# Nanobody variants against the Obg OCT domain

The target was the OCT domain of the GTPase Obg from Leifsonia xyli subsp. xyli.

Target sequence: PKTVDDSGFVVKVEGGSEGPVYRVLGAKPERWVAQTDFQNDEAIGYLAARLAKLGVEDQLVRVGAVAGSTVVIGRENGVVFDWEP

Starting nanobody, numbered sequentially along the chain: QVQLQESGGGLVQPGGSLRLSCAASGFNISDHAVSWVRQAPGEGREWVSSIEGNGDRTFYAKSVKGRFTIARDNVKNTLYLLMDSLKSDDTAVYYCAKASYTRGVIYYSWGQGTQVTVSS

Predicted starting complex, target first:
């Protein structure tokens, strides 16, 4: 069967009391965040590089994320970040 | 430089309550997403709760929703986790964290943690 595409993630723009929340969903970014030891700077660096290479950062910009935007990677147990491009 | 210091942990019986505090310096807590994360013995770290920067939207893990409340005091520059209906499964070291995502870089700042033990 065909390999699923392609970007392998989406950015869902969700409403919030202070403006939109940008939620990154996809098997790869969700797995990468779940596997990252956030006390380990090298692991964090690998996470950032993999997200950039997948196109997550470019898509956040494309959908309107600006400095101060809230980014969540994952579903109910998602990790929350400040977006500071 | 960003610094975070947790306090308020302790030994409590099942069904009990605790309030954890996280004193922040080097940034205004009102302007950034900040989180509580916990690590139980022999397990990886588990995200617990976050509050967004520049707003009041809160996020909770399913395991704590309805029992824990995240809050912050912008005057004292302090993050809180109000824990009610504590269970033995809540036993862990609790950390507060500030996470920023910029192009090509993620920054994570952690406190040293405060121990919560739920035991009879």
């Amino acid at each position: 069967p065909k390999t699923v595409d392609d970007s392998g993630f989406v950015v869902k723009v969700e409403g919030g009391s202070e403006g939109p929340v940008y939620r990154v969903l996809g098997a790869k970014p969700e797995r990468w965040v779940a596997q990252t030891d956030f006390q380990n700077d090298e692991a964090i660096g690998y996470l950032a590089a993999r997200l950039a290479k997948l196109g997550v950062e470019d898509q956040l910009v494309r959908v309107g994320a600006v400095a101060g935007s809230t980014v969540v990677i994952g579903r109910e147990n998602g990790v929350v970040f400040d977006w500071e491009p | 430089q960003v610094q975070l210091q947790e306090s308020g942990g302790g030994l409590v019986q099942p069904g009990g309550s605790l309030r954890l505090s996280c004193a922040a310096s080097g940034f205004n807590i009102s302007d950034h997403a900040v989180s509580w994360v916990r690590q139980a013995p022999g397990e990886g770290r588990e995200w617990v709760s976050s509050i967004e920067g520049n707003g009041d939207r809160t996020f909770y893990a399913k395991s704590v929703k309805g029992r824990f409340t995240i809050a912050r005091d912008n005057v004292k520059n302090t993050l809180y986790l109000l824990m009610d209906s504590l269970k033995s499964d809540d036993t862990a070291v609790y950390y507060c964290a500030k996470a920023s995502y910029t192009r090509g870089v993620i920054y994570y700042s952690w406190g040293q943690g405060t121990q919560v033990t739920v035991s009879s």

All structures and outcomes below were computed with a structural model and have not been verified by measurement.

## T102L

Thr102, in the binder's CDR3 loop, hydrogen-bonded to the backbone of target Glu84. Computationally, the binder carrying T102L bound far less favorably than the starting design, which remained the running best. The model could not place it reliably. Leucine has no hydroxyl, so losing that bond may have contributed.

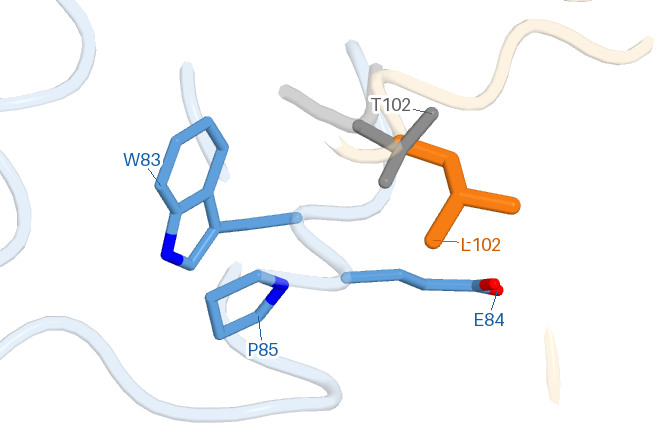
T102L beside target Trp83, Glu84 and Pro85, with the old side chain gray, the new one orange and the target's residues blue. Throughout, dashed lines are the polar contacts of just the one model drawn; some don't hold up in repeat predictions, and the text doesn't count them.

## Y101K

Binder Tyr101 lay against target Leu51, Glu57, Leu60, Phe81 and Trp83, while its backbone paired with those of Asp82 and Glu84. Compared with the running best, Y101K produced much looser predicted binding. No dependable complex emerged, but a flexible, charged lysine probably filled this largely hydrophobic pocket poorly.

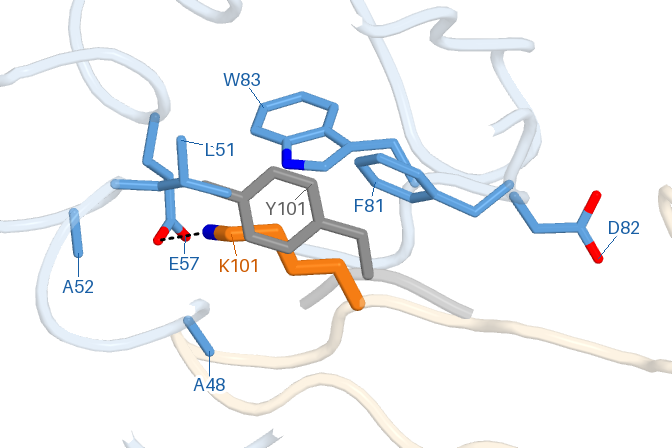
Y101K among target Leu51, Glu57, Phe81 and Trp83.

## A99G

Ala99 in CDR3 touched target Phe81 and formed a backbone hydrogen bond with Asp82. Against the running best, A99G tied on predicted binding and was not kept. Glycine preserved the bond but lost the Phe81 contact, and binder Thr102 lost its bond to target Glu84. The methyl group appeared dispensable here.

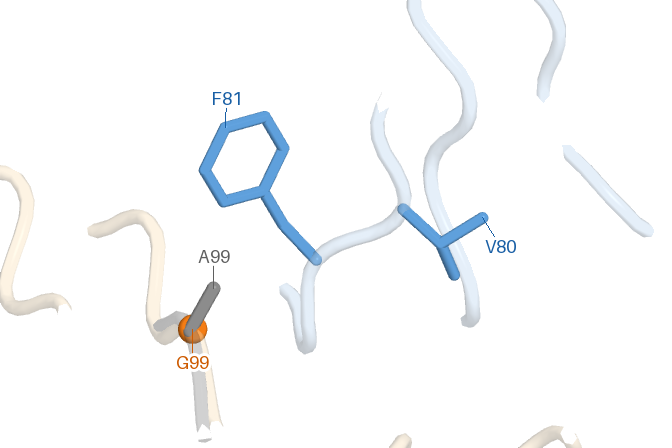
A99G beside target Val80 and Phe81.

## R103Q

Arg103 in CDR3 rested on target Glu57 and formed a salt bridge with Asp58. Under R103Q, interaction was predicted to be disfavored relative to the running best. The binding geometry was uncertain, although neutral glutamine plausibly suited this acidic helix less well.

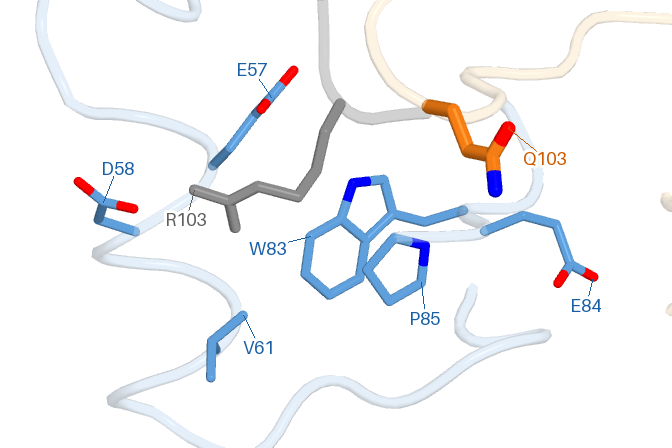
R103Q near target Glu57, Asp58 and Pro85.

## R57K+Y101H+T102W

Arg57 in CDR2 formed a salt bridge with target Glu14, touched Val21 and lay near the like-charged Arg23. Binder Tyr101 occupied the hydrophobic pocket, and Thr102 bonded to target Glu84. Computationally, R57K+Y101H+T102W bound far less favorably than the running best. Its placement was unresolved, and no single mutation could be blamed, although positions 101 and 102 had each been sensitive alone.

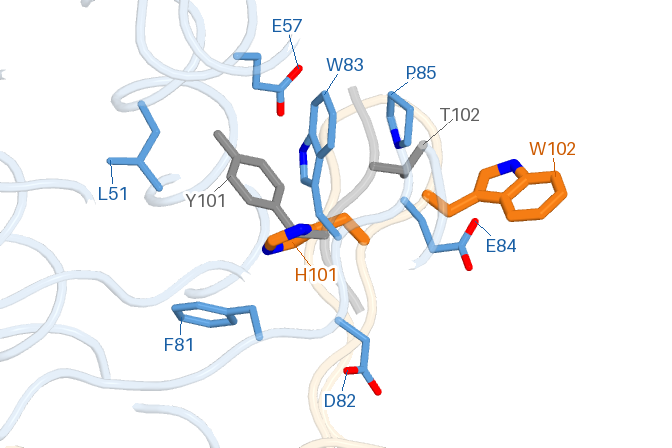
Y101H+T102W near target Leu51, Phe81, Trp83 and Glu84.

## I106N

Ile106 in CDR3 nestled among target Ile44, Leu47, Ala48 and Phe81. I106N produced much looser predicted binding than the running best. The model found no convincing arrangement. A likely reason was that burying an amide costs hydrogen bonds to water, which these nonpolar side chains cannot replace.

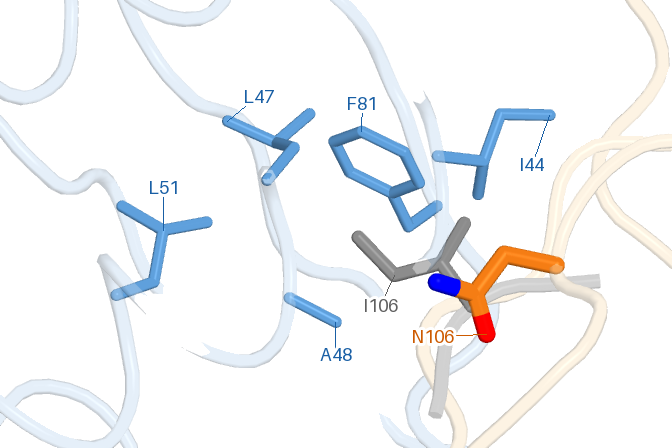
I106N facing target Ile44, Leu47, Ala48 and Phe81.

## S100T

Ser100 in CDR3 only grazed target Asp82 and Glu84. Against the running best, S100T won on predicted binding and was carried forward. Threonine settled against target Glu84, suggesting that its extra methyl added useful contact. Its branched side chain may also have favored an extended backbone beside the target strand.

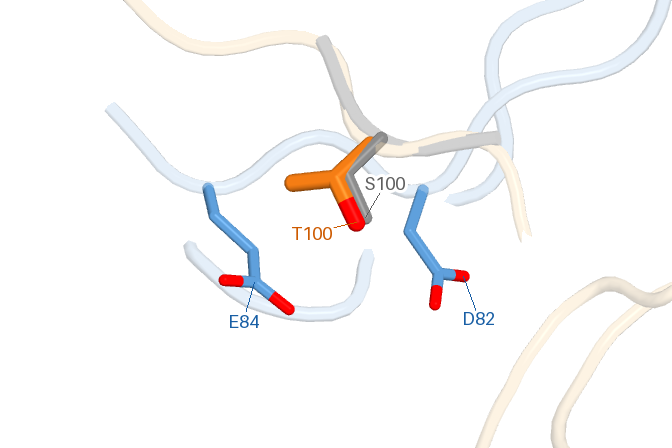
S100T beside target Asp82 and Glu84.

## A99G+Y101R+T102Y

Binder Ala99 and Tyr101 both touched target Phe81 and paired with the target backbone, while binder Thr102 bonded to target Glu84. Under A99G+Y101R+T102Y, predicted interaction was strongly disfavored relative to the running best. No reliable contacts could be read. The result was consistent with a need for Tyr101 and Thr102, without separating their contributions.

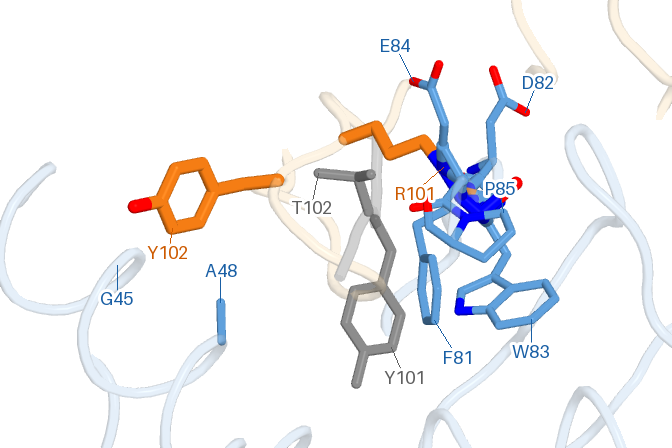
Y101R+T102Y near target Ala48, Phe81, Trp83 and Glu84.

## A33V

Ala33 in CDR1 hydrogen-bonded through its backbone to target Asp82. Computationally, the binder carrying A33V bound more favorably than the running best and replaced it. Valine reached target Val80, Phe81 and Asp82, probably filling space that alanine left empty. Binder Glu52 also gained a hydrogen bond to target Thr70, and binder Arg57 a salt bridge with target Glu18.

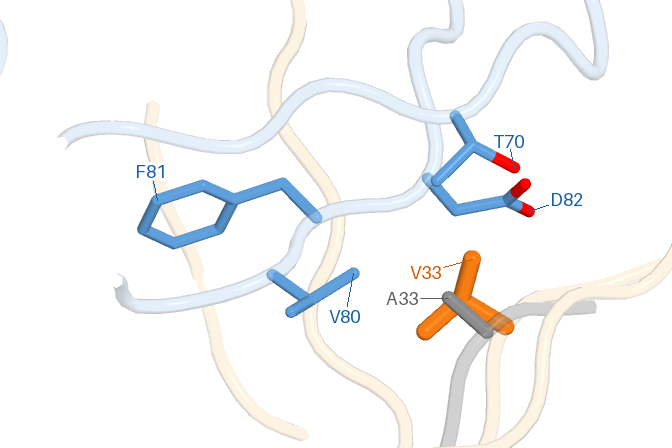
A33V beside target Thr70, Val80, Phe81 and Asp82.

## E52R

Glu52 in CDR2 hydrogen-bonded to target Thr70 but sat near another negative charge, target Glu18. E52R produced tighter predicted binding than the running best and was kept.

Arginine lay against target Glu18 and bonded to the backbones of Glu18 and Gly19, so it probably exchanged repulsion for attraction. Binder Arg57 meanwhile left those two residues and returned to its salt bridge with target Glu14, near Arg23.

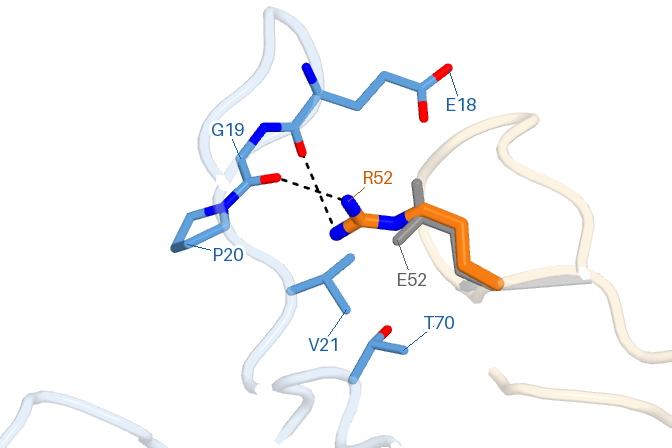
E52R near target Glu18, Gly19, Pro20 and Thr70.

## V33L+A99G+Y108A

Binder Val33 covered target Val80, Phe81 and Asp82. In CDR3, Ala99 touched target Phe81, and Tyr108 touched target Phe38 and Phe81. Against the running best, V33L+A99G+Y108A lost heavily on predicted binding.

All three positions lost contact with target Phe81, and binder Leu33 also left target Val80. Binder His32 no longer bonded to target Asp82, although binder Arg52 gained a salt bridge there. Since A99G alone had been neutral earlier, the other mutations or their combination probably caused the loss.

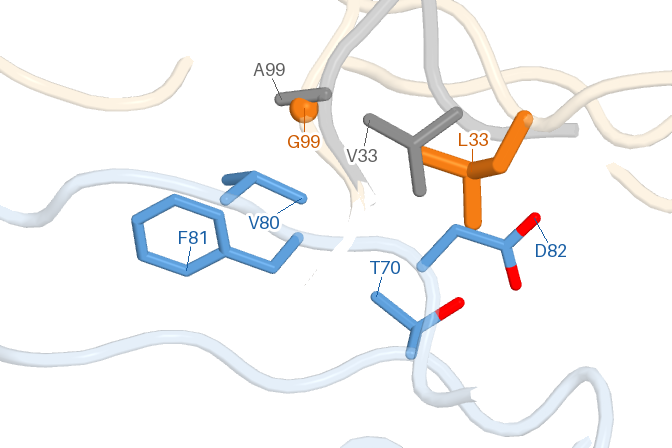
V33L+A99G beside target Val80, Phe81 and Asp82.

## N54D

Asn54 in CDR2 made only marginal contact with target Glu18. Under N54D, interaction was predicted to be disfavored relative to the running best. Aspartate remained just as peripheral, and contacts elsewhere were both gained and lost, giving no clear explanation. Extra negative charge near an acidic loop was one possible cost.

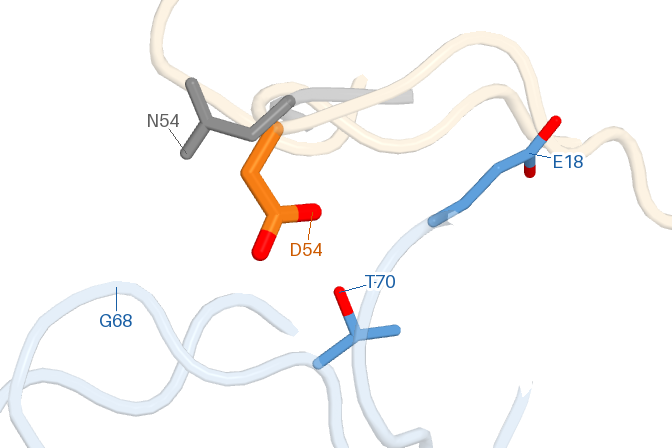
N54D near target Glu18, Gly68 and Thr70.

## V33A

Binder Val33 lay across target Val80, Phe81 and Asp82, and V33A restored the starting residue. Computationally, this variant bound less favorably than the running best. Alanine kept the backbone bond to target Asp82 but lost the side-chain packing, which supported the idea that valine helped by filling space.

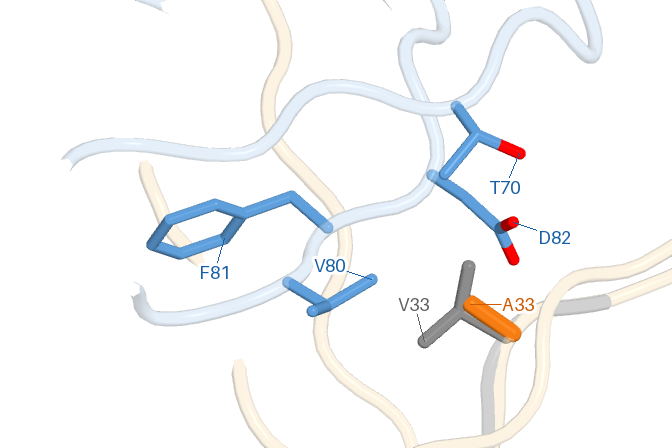
V33A beside target Thr70, Val80, Phe81 and Asp82.

## D31E+F59M+I106W

Asp31 in CDR1 brushed target Asp82, and Phe59 in CDR2 covered target Val21, Thr70, Val72 and Val80. Binder Ile106 sat between the target's Ile44 helix and Phe81. D31E+F59M+I106W produced much looser predicted binding than the running best.

Glutamate made no lasting contact, and methionine kept only target Val80. Tryptophan retained isoleucine's partners and added target Leu51, Ile73 and Val79. Its wider reach may have meant crowding, but its effect was not isolated.

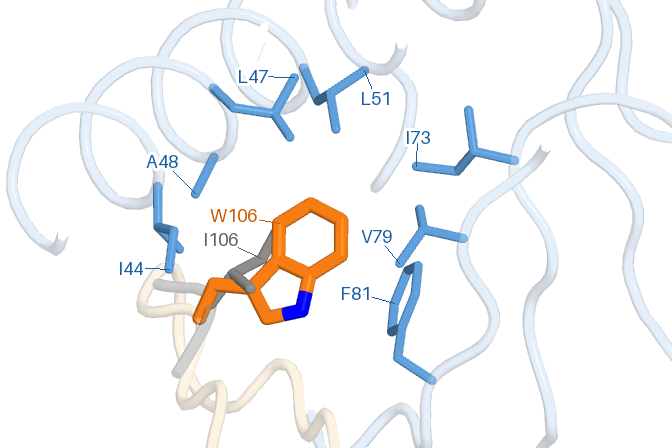
I106W among target Ile44, Leu47, Leu51, Ile73, Val79 and Phe81.

## R57G+F59L+G104N

Binder Arg57 contacted target Glu14, Glu18 and Val21 while lying near the positive Arg23. Binder Phe59 covered the target strands around Val72 and Val80, and Gly104 in CDR3 bonded through its backbone to target Glu57. R57G+F59L+G104N won on predicted binding against the running best and took its place.

Glycine only skimmed target Glu18, leucine had no steady partner, and asparagine kept the backbone bond. Framework residues Arg45 and Trp47 traded some packing for backbone bonds to target Asn77, and binder Arg52 gained a bond to the backbone of target Pro20. Smaller CDR2 side chains may have let the binder settle differently, with less repulsion from target Arg23, but credit belonged to the combination.

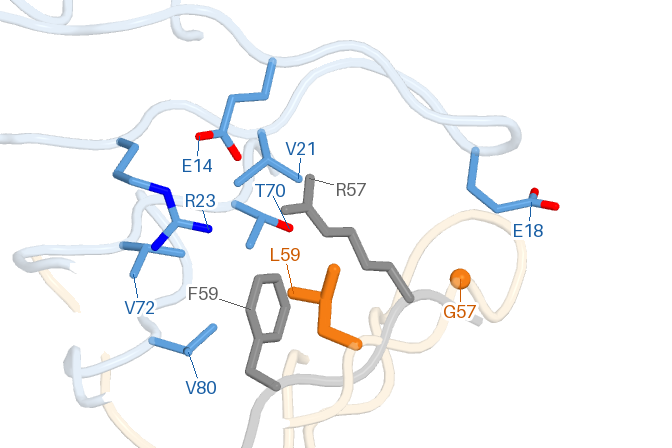
R57G+F59L near target Glu14, Val21, Arg23, Val72 and Val80.

## S35R

Ser35 in CDR1 scarcely reached target Val80. Under S35R, predicted interaction was strongly disfavored relative to the running best. Arginine bonded to the backbone of target Val80, and binder Arg45 regained target Gln39. However, both framework bonds to target Asn77 disappeared, as did binder Val33's contact with target Thr70. The long side chain probably displaced neighboring parts of the interface.

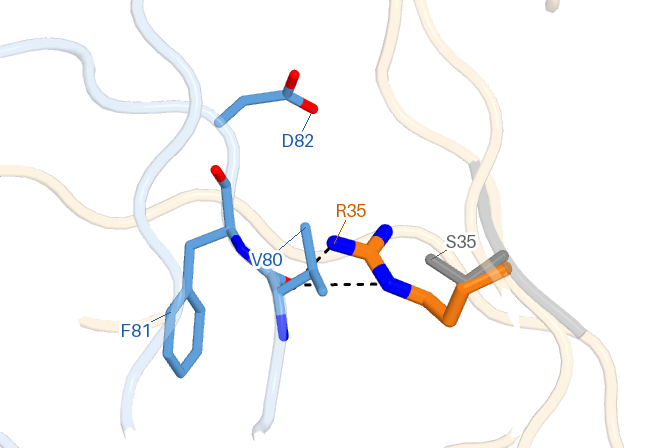
S35R beside target Val80, Phe81 and Asp82.

## The overall best design

The best design carried A33V+E52R+R57G+F59L+S100T+G104N. It was predicted to bind far better than the start, with a confidently modelled interface.

Final sequence: QVQLQESGGGLVQPGGSLRLSCAASGFNISDHVVSWVRQAPGEGREWVSSIRGNGDGTLYAKSVKGRFTIARDNVKNTLYLLMDSLKSDDTAVYYCAKATYTRNVIYYSWGQGTQVTVSS

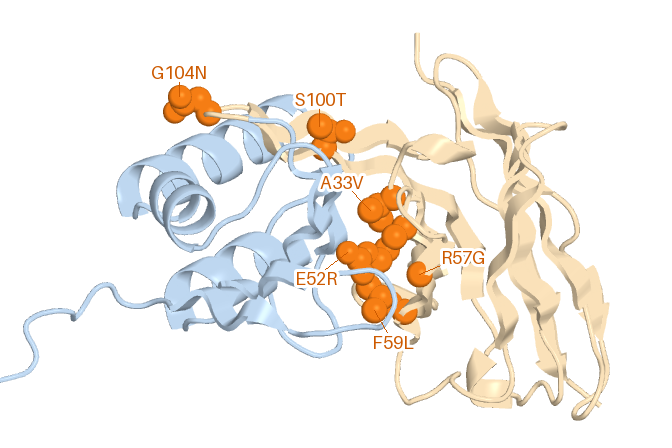
The final complex, with the target pale blue, the binder pale orange and side chains that differ from the start as orange spheres.

## What the predictions favored

The predictions favored a CDR3 that paired its backbone with target Asp82 and Glu84 and placed hydrophobic groups around target Phe81. In the binder, this meant aromatic Tyr101 and aliphatic Ile106, supported by threonines at 100 and 102 and by positive Arg103 facing target Asp58.

Outside CDR3, valine suited binder position 33 better than alanine, and arginine at 52 suited the target's Glu18 loop better than glutamate. Binder Gly57, Leu59 and Asn104 were favored as a set.

The binder changes to avoid were charge at 101, leucine at 102, loss of charge at 103, a polar residue at 106, an acid at 54 and a long, charged side chain at 35. Enlarging positions 33 or 106 and trimming Tyr108 also looked risky, although these mutations were tested only in combinations.